A glutamine sits in a helix of the tail assembly chaperone protein, near small alanines and larger hydrophobic side chains. This site, which also includes a strand and charged loops, was the target for variants of a nanobody. No assay was performed: all structures and effects on binding were computed.

Target sequence: MREAKTITLQDGERKFTFSIKPMSALKAERWLIRAAFALGGGLSSLTKDADATEIVKALSSVDYDKVAPLWDELLSCCEIVQGGATIPVDADTLDGKIDYPTTVFLLKAAAVQANFGFFGKGGFSHFLSTMRGVLTS

Starting nanobody: QVQLVESGGGLVQAGGSLRLSCGASGTTSNIYFMGWYRQASGKQRELVASILLGTLINYADSVKGRFTISRDNAKNTVYLQMNSLKPEDTAVYYCKASLVRGGGFYAYWGQGTQVTVSS

A model of the two together, with the target as the first chain:
């Protein structure tokens, strides 16, 4: 069972706490396949020691229309924890509460790691190998 | 500007234990990722264990239950406790840290420390 993870991100002088619940295994697999196709040849630029932030950077370098649904799905795993309540993460809540693009970038990276960081043998290395396998099959 | 220094490597018999340390020095505010990678002779470097944002821990399947990563955020130091060591754990172990500064993302690697597990 993949349990929710709690993180705190610095946004300038402010801190926000997020809860991230990984997607179901089927949704994560579908997300991975779609991400691999969106990256296409760009996947070859990721080294075997790439971390979650390098994956976010690579996906941010491709056609926006291809990746926007992927980001929406990934961010939908996240909620802001505030005053004993949770607030769903989406574009409106981020625009209303988060000041810095680097905070959004790190949230995406945290969501990638929460979903794929222990994927198969080798952890993140296996995740990258699987994406490459999708493109070569 | 960050410098990473690994320590704690060495020669140990199978079944033994080692504890690796990696201290980050320099401008170390905003380090959001620290992790351990290893590279055996003739093989590709692989992730062993990592911590993202102080709480999101990841382990390679081959080390789960045997290795434990921890981080002292105040000291910007990451540790790898390696128990029940096997000859296949023999490798150069590298520390990696990633940080955000001035709107940019930076990654730094240590020089590596050799771990040798004899049968």
């Amino acid at each position: 069972m993949r349990e929710a993870k709690t993180i705190t991100l610095q946004d300038g002088e402010r801190k926000f706490t997020f809860s991230i619940k990984p997607m179901s295994a089927l949704k994560a697999e579908r997300w991975l396949i779609r991400a691999a196709f969106a990256l296409g040849g760009g996947l070859s630029s990721l080294t075997k020691d790439a971390d979650a932030t390098e994956i976010v950077k690579a996906l941010s370098s491709v056609d926006y229309d291809k990746v926007a649904p992927l980001w929406d799905e990934l961010l939908s795993c996240c909620e802001i924890v505030q005053g004993g309540a949770t607030i769903p993460v989406d574009a409106d809540t981020l625009d209303g509460k988060i000041d810095y693009p680097t905070t959004v970038f790190l949230l995406k990276a945290a969501a990638v790691q929460a979903n794929f960081g222990f994927f198969g043998k080798g952890g993140f290395s296996h995740f990258l190998s699987t994406m490459r396998g999708v493109l070569t099959s | 500007q960050v410098q990473l220094v690994e320590s704690g490597g060495g020669l140990v018999q199978a079944g033994g234990s080692l504890r690796l340390s990696c201290g980050a020095s320099g401008t170390t505010s905003n380090i959001y990722f620290m992790g351990w990678y290893r590279q055996a002779s003739g093989k590709q470097r692989e992730l062993v264990a990592s911590i993202l944002l102080g709480t999101l821990i990841n382990y390679a399947d081959s080390v789960k239950g045997r290795f434990t990563i921890s981080r002292d955020n105040a000291k910007n130091t990451v540790y790898l406790q390696m128990n029940s060591l096997k000859p296949e754990d023999t490798a150069v172990y590298y520390c990696k840290a990633s940080l955000v500064r001035g709107g940019g993302f930076y990654a730094y690697w240590g020089q590596g420390t050799q771990v040798t597990v004899s049968s």

Numbering runs sequentially along each chain, without an antibody scheme. Each variant was built on and compared with the best design so far, called the template. The starting nanobody had no reliable binding pose.

## Variant 1

With Phe33Asp/Leu56Asp, predicted binding came out about equal to the template's. Binder Asp56 in CDR2 lay against target Gln113, while Asp33 in CDR1 found no stable partner. Neither acidic replacement was kept.

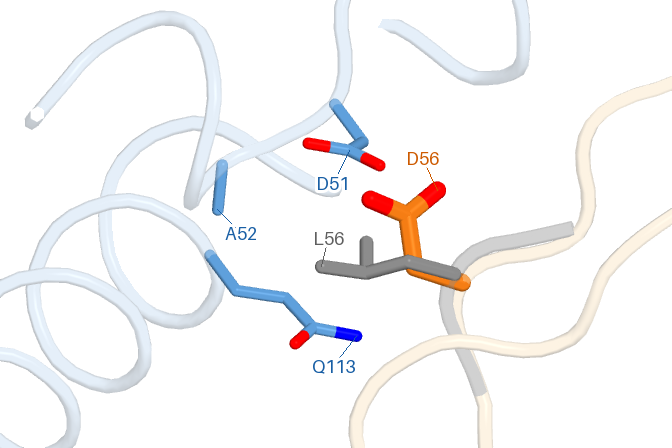
Leu56Asp near target Asp51, Ala52 and Gln113, with the old binder overlaid on the new pose (old side chain gray, new orange, target blue). Dashes in these pictures mark polar contacts in a single prediction; the text follows the consensus of the predictions, so the two can differ.

## Variant 2

Ser98Asp/Ala107Thr was predicted to reduce binding. These CDR3 replacements added a charge and a branched polar side chain, but neither design could be placed reliably, so contacts offered no explanation.

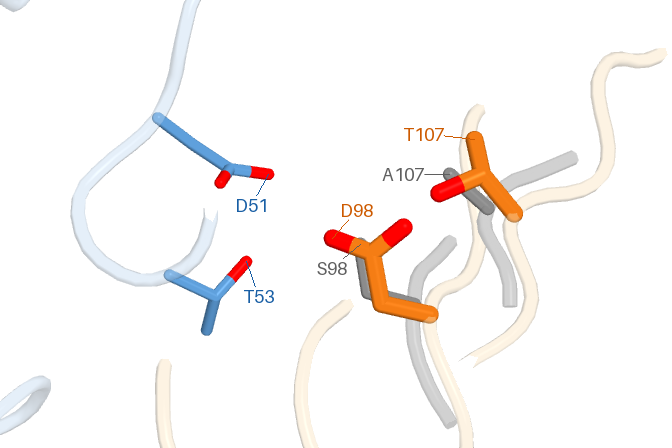
Ser98Asp/Ala107Thr with target Asp51 and Thr53.

## Variant 3

Ser50Met/Leu53Lys/Lys96Glu disfavored binding in the model. It put a positive charge in CDR2 and reversed one in CDR3. The pose remained uncertain, leaving the cause unresolved.

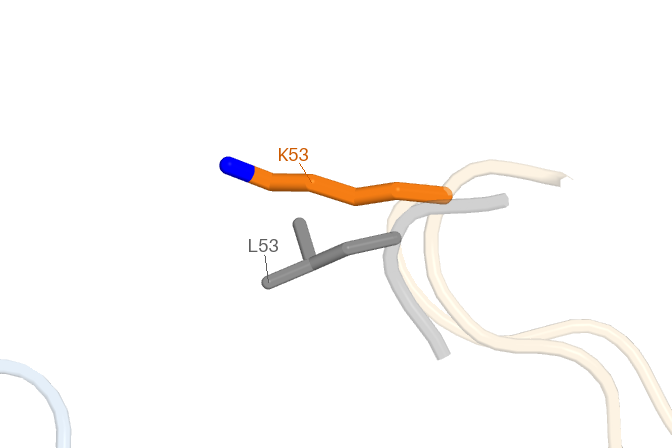
Leu53Lys, with the old binder overlaid on the new pose and no target residue close enough to draw.

## Variant 4

As for Val100Ile/Ala107Thr, the binder was predicted to bind better. A defined pose emerged, with binder Ile100 in CDR3 resting on target Thr102 and Leu106. Thr107 had no steady partner. Isoleucine's extra carbon may have helped cover this helical surface, although the replacements were not tested separately. This variant became the template.

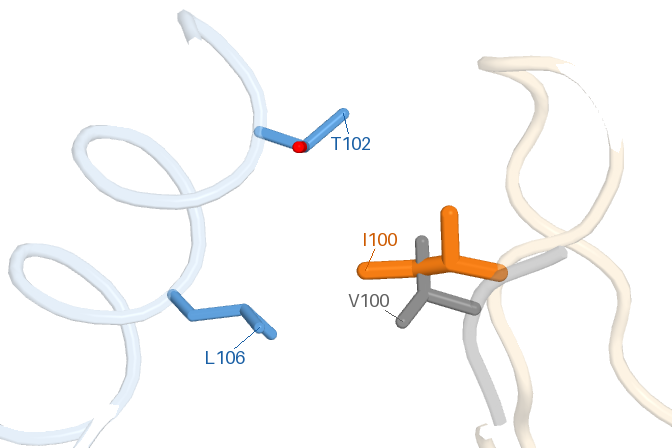
Val100Ile with target Thr102 and Leu106.

## Variant 5

With Ile100Thr/Phe105Arg, computed binding came out far weaker. In the template, binder Ile100 had covered target Thr102 and Leu106, and binder Phe105 had met target Thr102 and Phe105. The variant had no dependable pose, plausibly because polar and charged groups suited this largely nonpolar patch poorly.

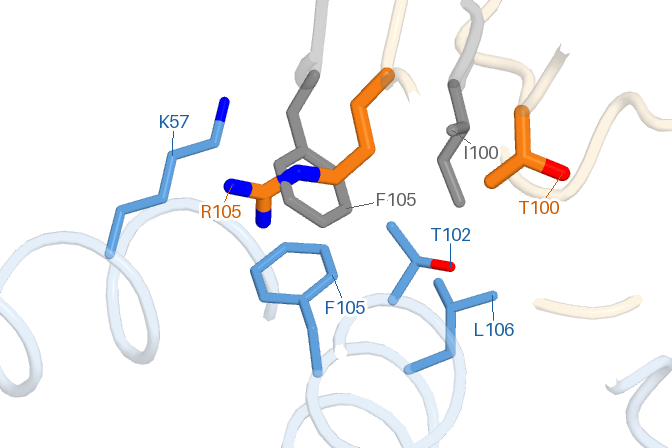
Ile100Thr/Phe105Arg with target Lys57, Thr102, Phe105 and Leu106.

## Variant 6

Leu53Phe/Gly103His was predicted to reduce binding sharply. Binder Leu53 had rested on Leu9 of the target strand, while Gly103 in CDR3 grazed target Thr102. The pose became uncertain. Either ring may have been too bulky for its position.

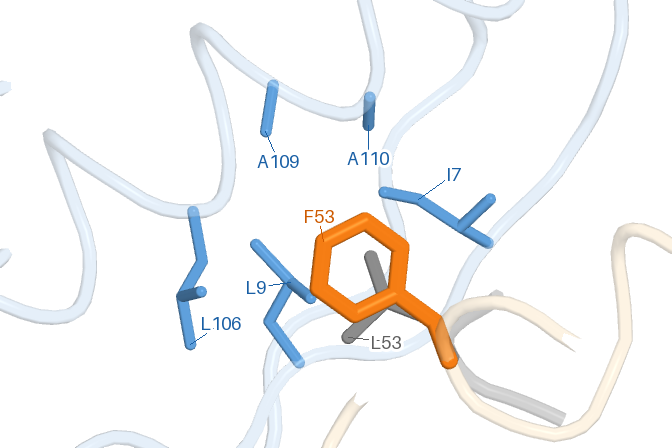
Leu53Phe with target Ile7, Leu9 and Leu106.

## Variant 7

Phe33Met/Phe105Met disfavored modelled binding. Binder Met33 retained the contact with target Asp51, and Met105 still met target Phe105 but no longer Thr102. Binder Leu56 gained a backbone hydrogen bond to target Gln113, whereas framework contacts with target Lys48 and Gly122 disappeared. Flexible methionines may have filled the space less well than flat rings.

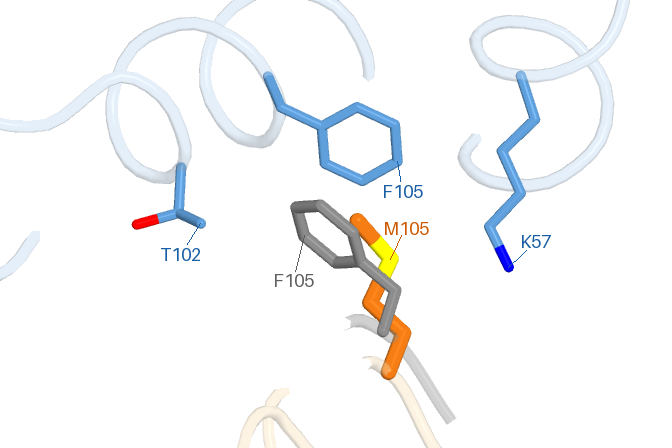
Phe105Met with target Lys57, Thr102 and Phe105.

## Variant 8

As for Leu56Glu/Thr107Ser, the binder was expected to bind far worse. Binder Leu56 had bridged target Lys5 and Ile7 on the strand and Ala110 and Gln113 on the helix, while Thr107 had no lasting contact. No reliable pose remained. Burying a carboxylate there was probably costly; aspartate had been tolerated only in a design with no defined pose to lose.

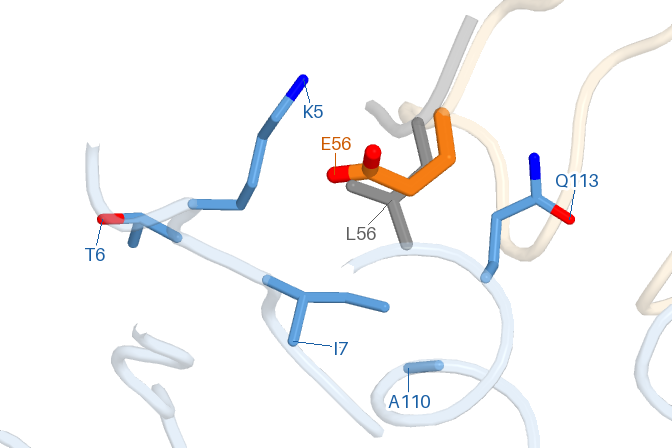
Leu56Glu with target Lys5, Ile7, Ala110 and Gln113.

## Variant 9

With Leu52Arg/Thr107Ala, predicted binding came out far weaker. Binder Leu52 in CDR2 had leaned on target Gln113, and the variant could not be placed with confidence. A long, charged arginine may have fitted badly against the helix, though undoing the earlier replacement at 107 could also have mattered.

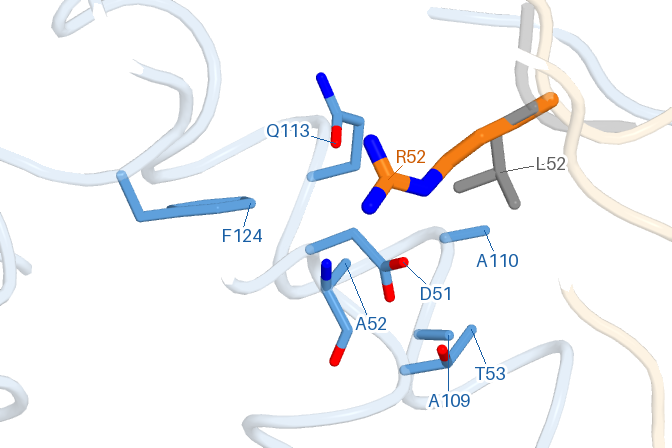
Leu52Arg, overlaid on the earlier pose, with target Asp51, Ala109, Ala110 and Gln113.

## Variant 10

Leu53Tyr/Lys96His/Ile100Phe was predicted to reduce binding greatly. Binder Lys96 had formed salt bridges with target Asp51 and Glu54 and a hydrogen bond to the Asp49 backbone. Histidine, shorter and mostly neutral, was unlikely to replace these. Rings also supplanted the aliphatic side chains facing target Leu9, Thr102 and Leu106, and the pose was lost.

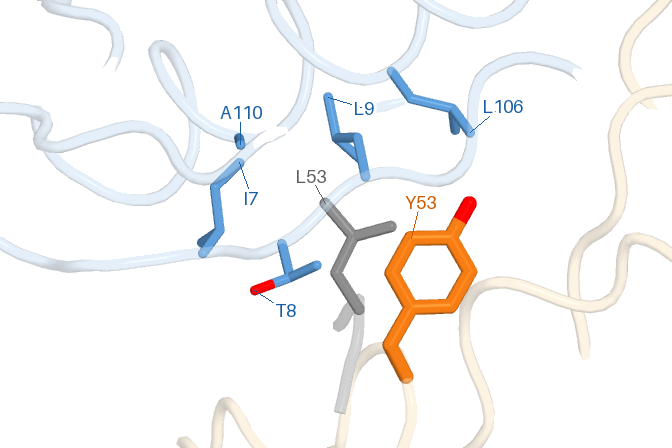
Leu53Tyr, overlaid on the earlier pose, with target Ile7, Leu9 and Leu106.

## Variant 11

Leu52Pro/Leu53Gly disfavored computed binding. Binder Pro52 still met target Gln113, but Gly53 gave up the contact with Leu9 and only brushed Ile7 and Thr8. Binder Tyr32 picked up target Ile7, Leu9 and a hydrogen bond to the Ala110 backbone, apparently without making up for the leucines. Binder Gln44 also lost its hydrogen bond to target Lys48.

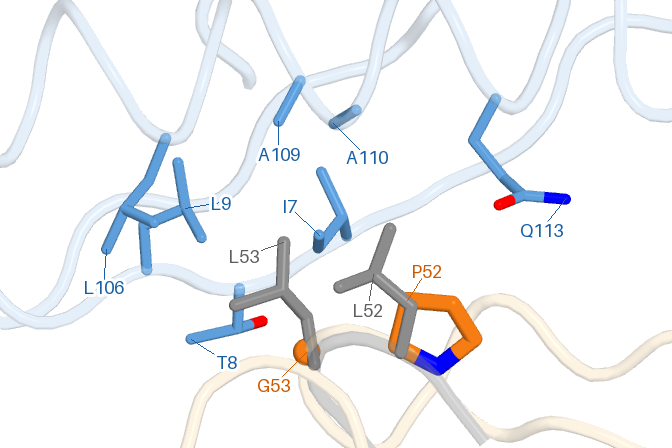
Leu52Pro/Leu53Gly with target Ile7, Thr8, Leu9 and Gln113.

## Variant 12

As for Ser50Asn/Gly54Gln, the binder was predicted to bind far better. Neither original CDR2 residue had held a steady contact. Binder Asn50 now hydrogen-bonded to target Gln113, as did the backbone of Leu56, while Gln54 just reached target Thr8. Binder Leu53 gained target Ile7 and Ile100 gained target Phe105, though contacts with target Thr53 and Gly122 lapsed. Asparagine's longer reach and amide group plausibly suited the glutamine, but its share was not isolated. This variant became the template.

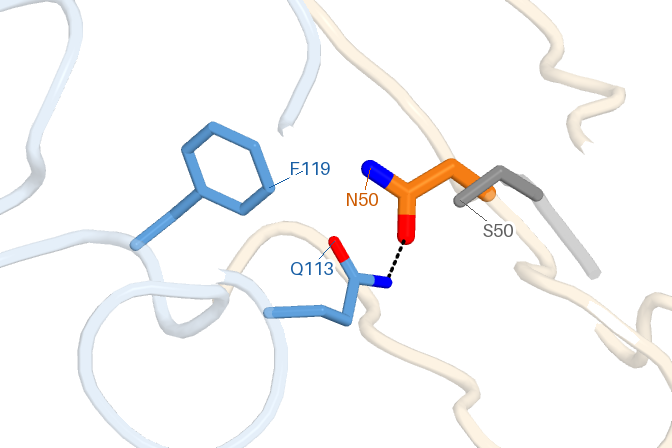
Ser50Asn with target Gln113 and Phe119.

## Variant 13

With Leu53Trp/Leu56Phe/Ile100Met, modelled binding came out far weaker. The binder's leucines had fitted along target Ile7 and its neighbors, and Ile100 against target Thr102 and Phe105. All the replacements were hydrophobic, yet no credible pose survived, suggesting that shape mattered as well.

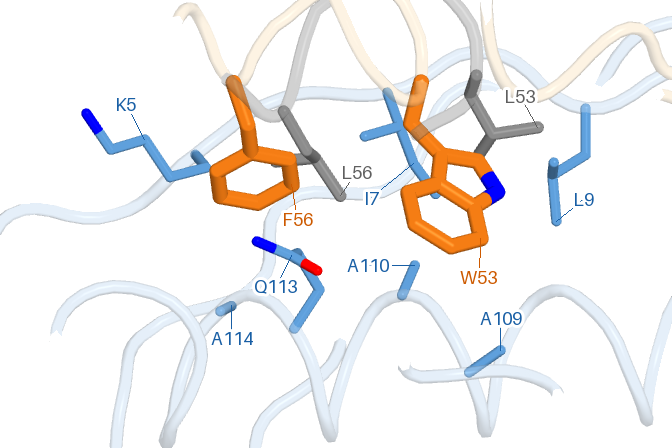
Leu53Trp/Leu56Phe with target Ile7, Leu9, Ala110 and Gln113.

## Variant 14

Phe33Lys/Leu56Val/Asn58Phe was predicted to reduce binding severely. The binder adopted a different pose, in which Lys33 formed a salt bridge with target Asp51 where phenylalanine had packed. Val56 kept none of leucine's contacts, and Phe58 in CDR2 lacked asparagine's hydrogen bond to the target Gly117 backbone. The new charge pair apparently could not offset these losses.

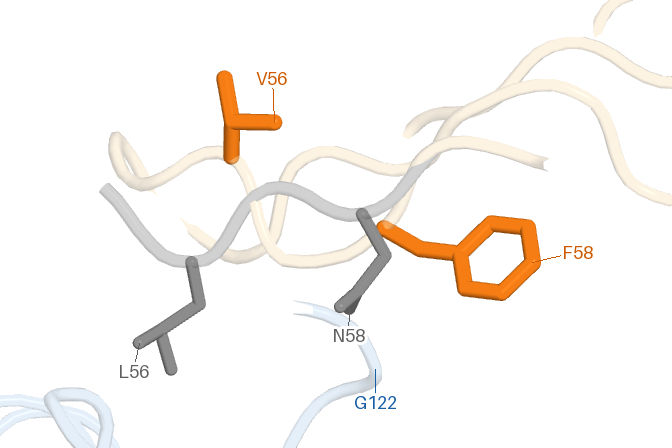
Leu56Val/Asn58Phe with target Gly122, the old binder overlaid on the new pose.

## Variant 15

Leu52Phe/Gly104Tyr disfavored predicted binding. Binder Phe52 added target Ala110 to leucine's contacts with Ala109 and Gln113, while Tyr104, like the glycine, found no stable partner. Binder Tyr32 regained target Thr53 and Gln54 bonded to the target Thr8 backbone. However, CDR3 lost the hydrogen bond from Ser98 to target Asp51 and the contact of Ile100 with target Phe105, so that loop may have been disturbed.

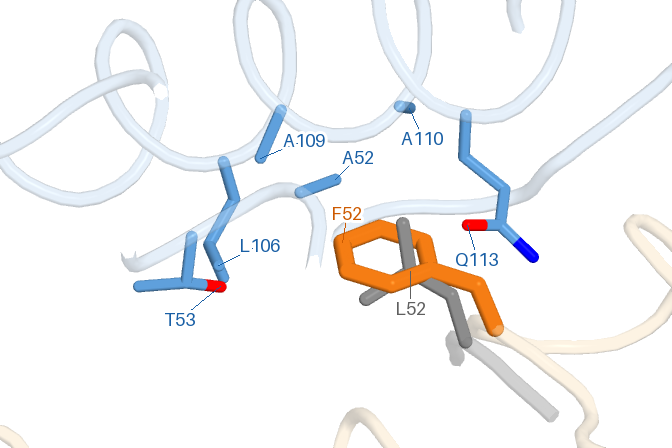
Leu52Phe with target Ala109, Ala110 and Gln113.

## Variant 16

As for Tyr32Asp/Lys96Arg/Ser98Met, the binder was expected to bind far worse, and its pose became unreliable. Aspartate replaced a CDR1 ring that had covered target Leu106, and methionine could not reproduce serine's hydrogen bond to target Asp51. Arginine preserved the charge facing target Asp51 and Glu54, but its own effect could not be separated.

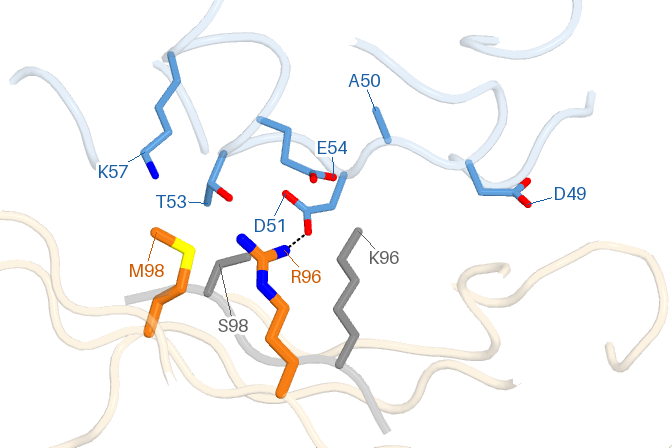
Lys96Arg/Ser98Met with target Asp49, Asp51 and Glu54.

## Variant 17

With Asn50Ser/Leu52Phe, computed binding came out weaker. Binder Phe52 extended its reach to target Thr53 and Ala110, but the hydrogen bonds from position 50 and the Leu56 backbone to target Gln113 vanished. Binder Ile100 also left target Thr102 and Phe105, while Tyr32 and Leu47 recovered earlier contacts. The result was consistent with a useful role for Asn50, without proving it.

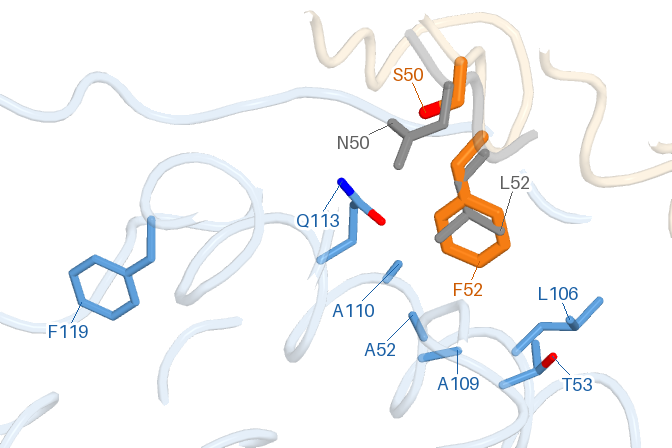
Asn50Ser/Leu52Phe with target Thr53, Ala109, Ala110 and Gln113.

## Variant 18

Leu52Phe/Ser98Asp/Tyr106Pro was predicted to enhance binding. The pose shifted, and binder Phe52 now spanned target Ile7, Leu106, Ala109, Ala110 and Gln113. Binder Asp98 exchanged serine's hydrogen bond to target Asp51 for a salt bridge with Lys57 and contact with Thr53, despite lying near the like charge of Asp51. Pro106 grazed target Lys57, where tyrosine had lacked a steady partner. Binder Tyr37 switched its hydrogen bond from target Asp49 to Asp51, and Tyr32 reached target Phe105.

Phe52 and Asp98 had both appeared in variants predicted to be weaker, so their value probably depended on context, perhaps including a loop stiffened by proline. All three replacements were kept.

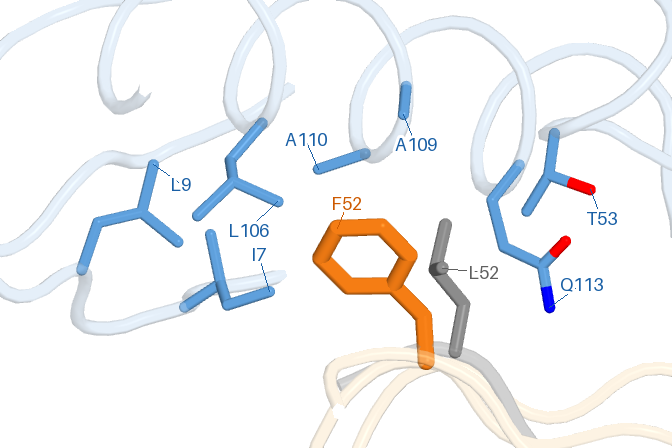
Leu52Phe with target Ile7, Leu106, Ala109, Ala110 and Gln113.

## Final design

Variant 18 was the best design overall, carrying Ser50Asn/Leu52Phe/Gly54Gln/Ser98Asp/Val100Ile/Tyr106Pro/Ala107Thr. It had a confidently modelled interface and was predicted to bind far better than the starting nanobody.

Final sequence: QVQLVESGGGLVQAGGSLRLSCGASGTTSNIYFMGWYRQASGKQRELVANIFLQTLINYADSVKGRFTISRDNAKNTVYLQMNSLKPEDTAVYYCKADLIRGGGFPTYWGQGTQVTVSS

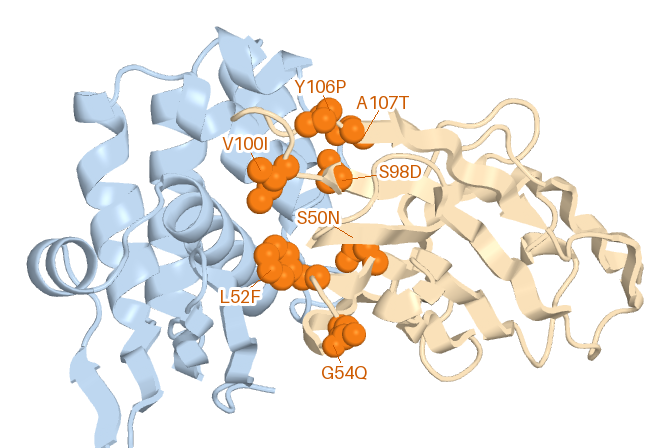
The final complex, with the target pale blue, the binder pale orange and side chains that differ from the start as orange spheres.

## What the predictions favored

Around target Gln113, the predictions favored hydrogen bonds from binder Asn50, Asn58 and the Leu56 backbone. The adjoining strand and helix suited leucines at binder positions 53 and 56, with phenylalanine at 52 in the final context. The patch formed by target Thr102, Phe105 and Leu106 suited binder Ile100 and the rings of Tyr32 and Phe105.

The charged region favored binder Lys96, Tyr37 and Phe33 at target Asp51. In the final pose, binder Asp98 paired with target Lys57, which also hydrogen-bonded to Thr107 and the backbone of binder Phe105.

Once a pose was established, the predictions went against variants with rings or glycine at binder position 53, glutamate, valine or phenylalanine at 56, charges at 32 or 52, or substitutes for Lys96, Ile100 or Phe105. Because every variant combined replacements, these preferences remain inferences about individual positions.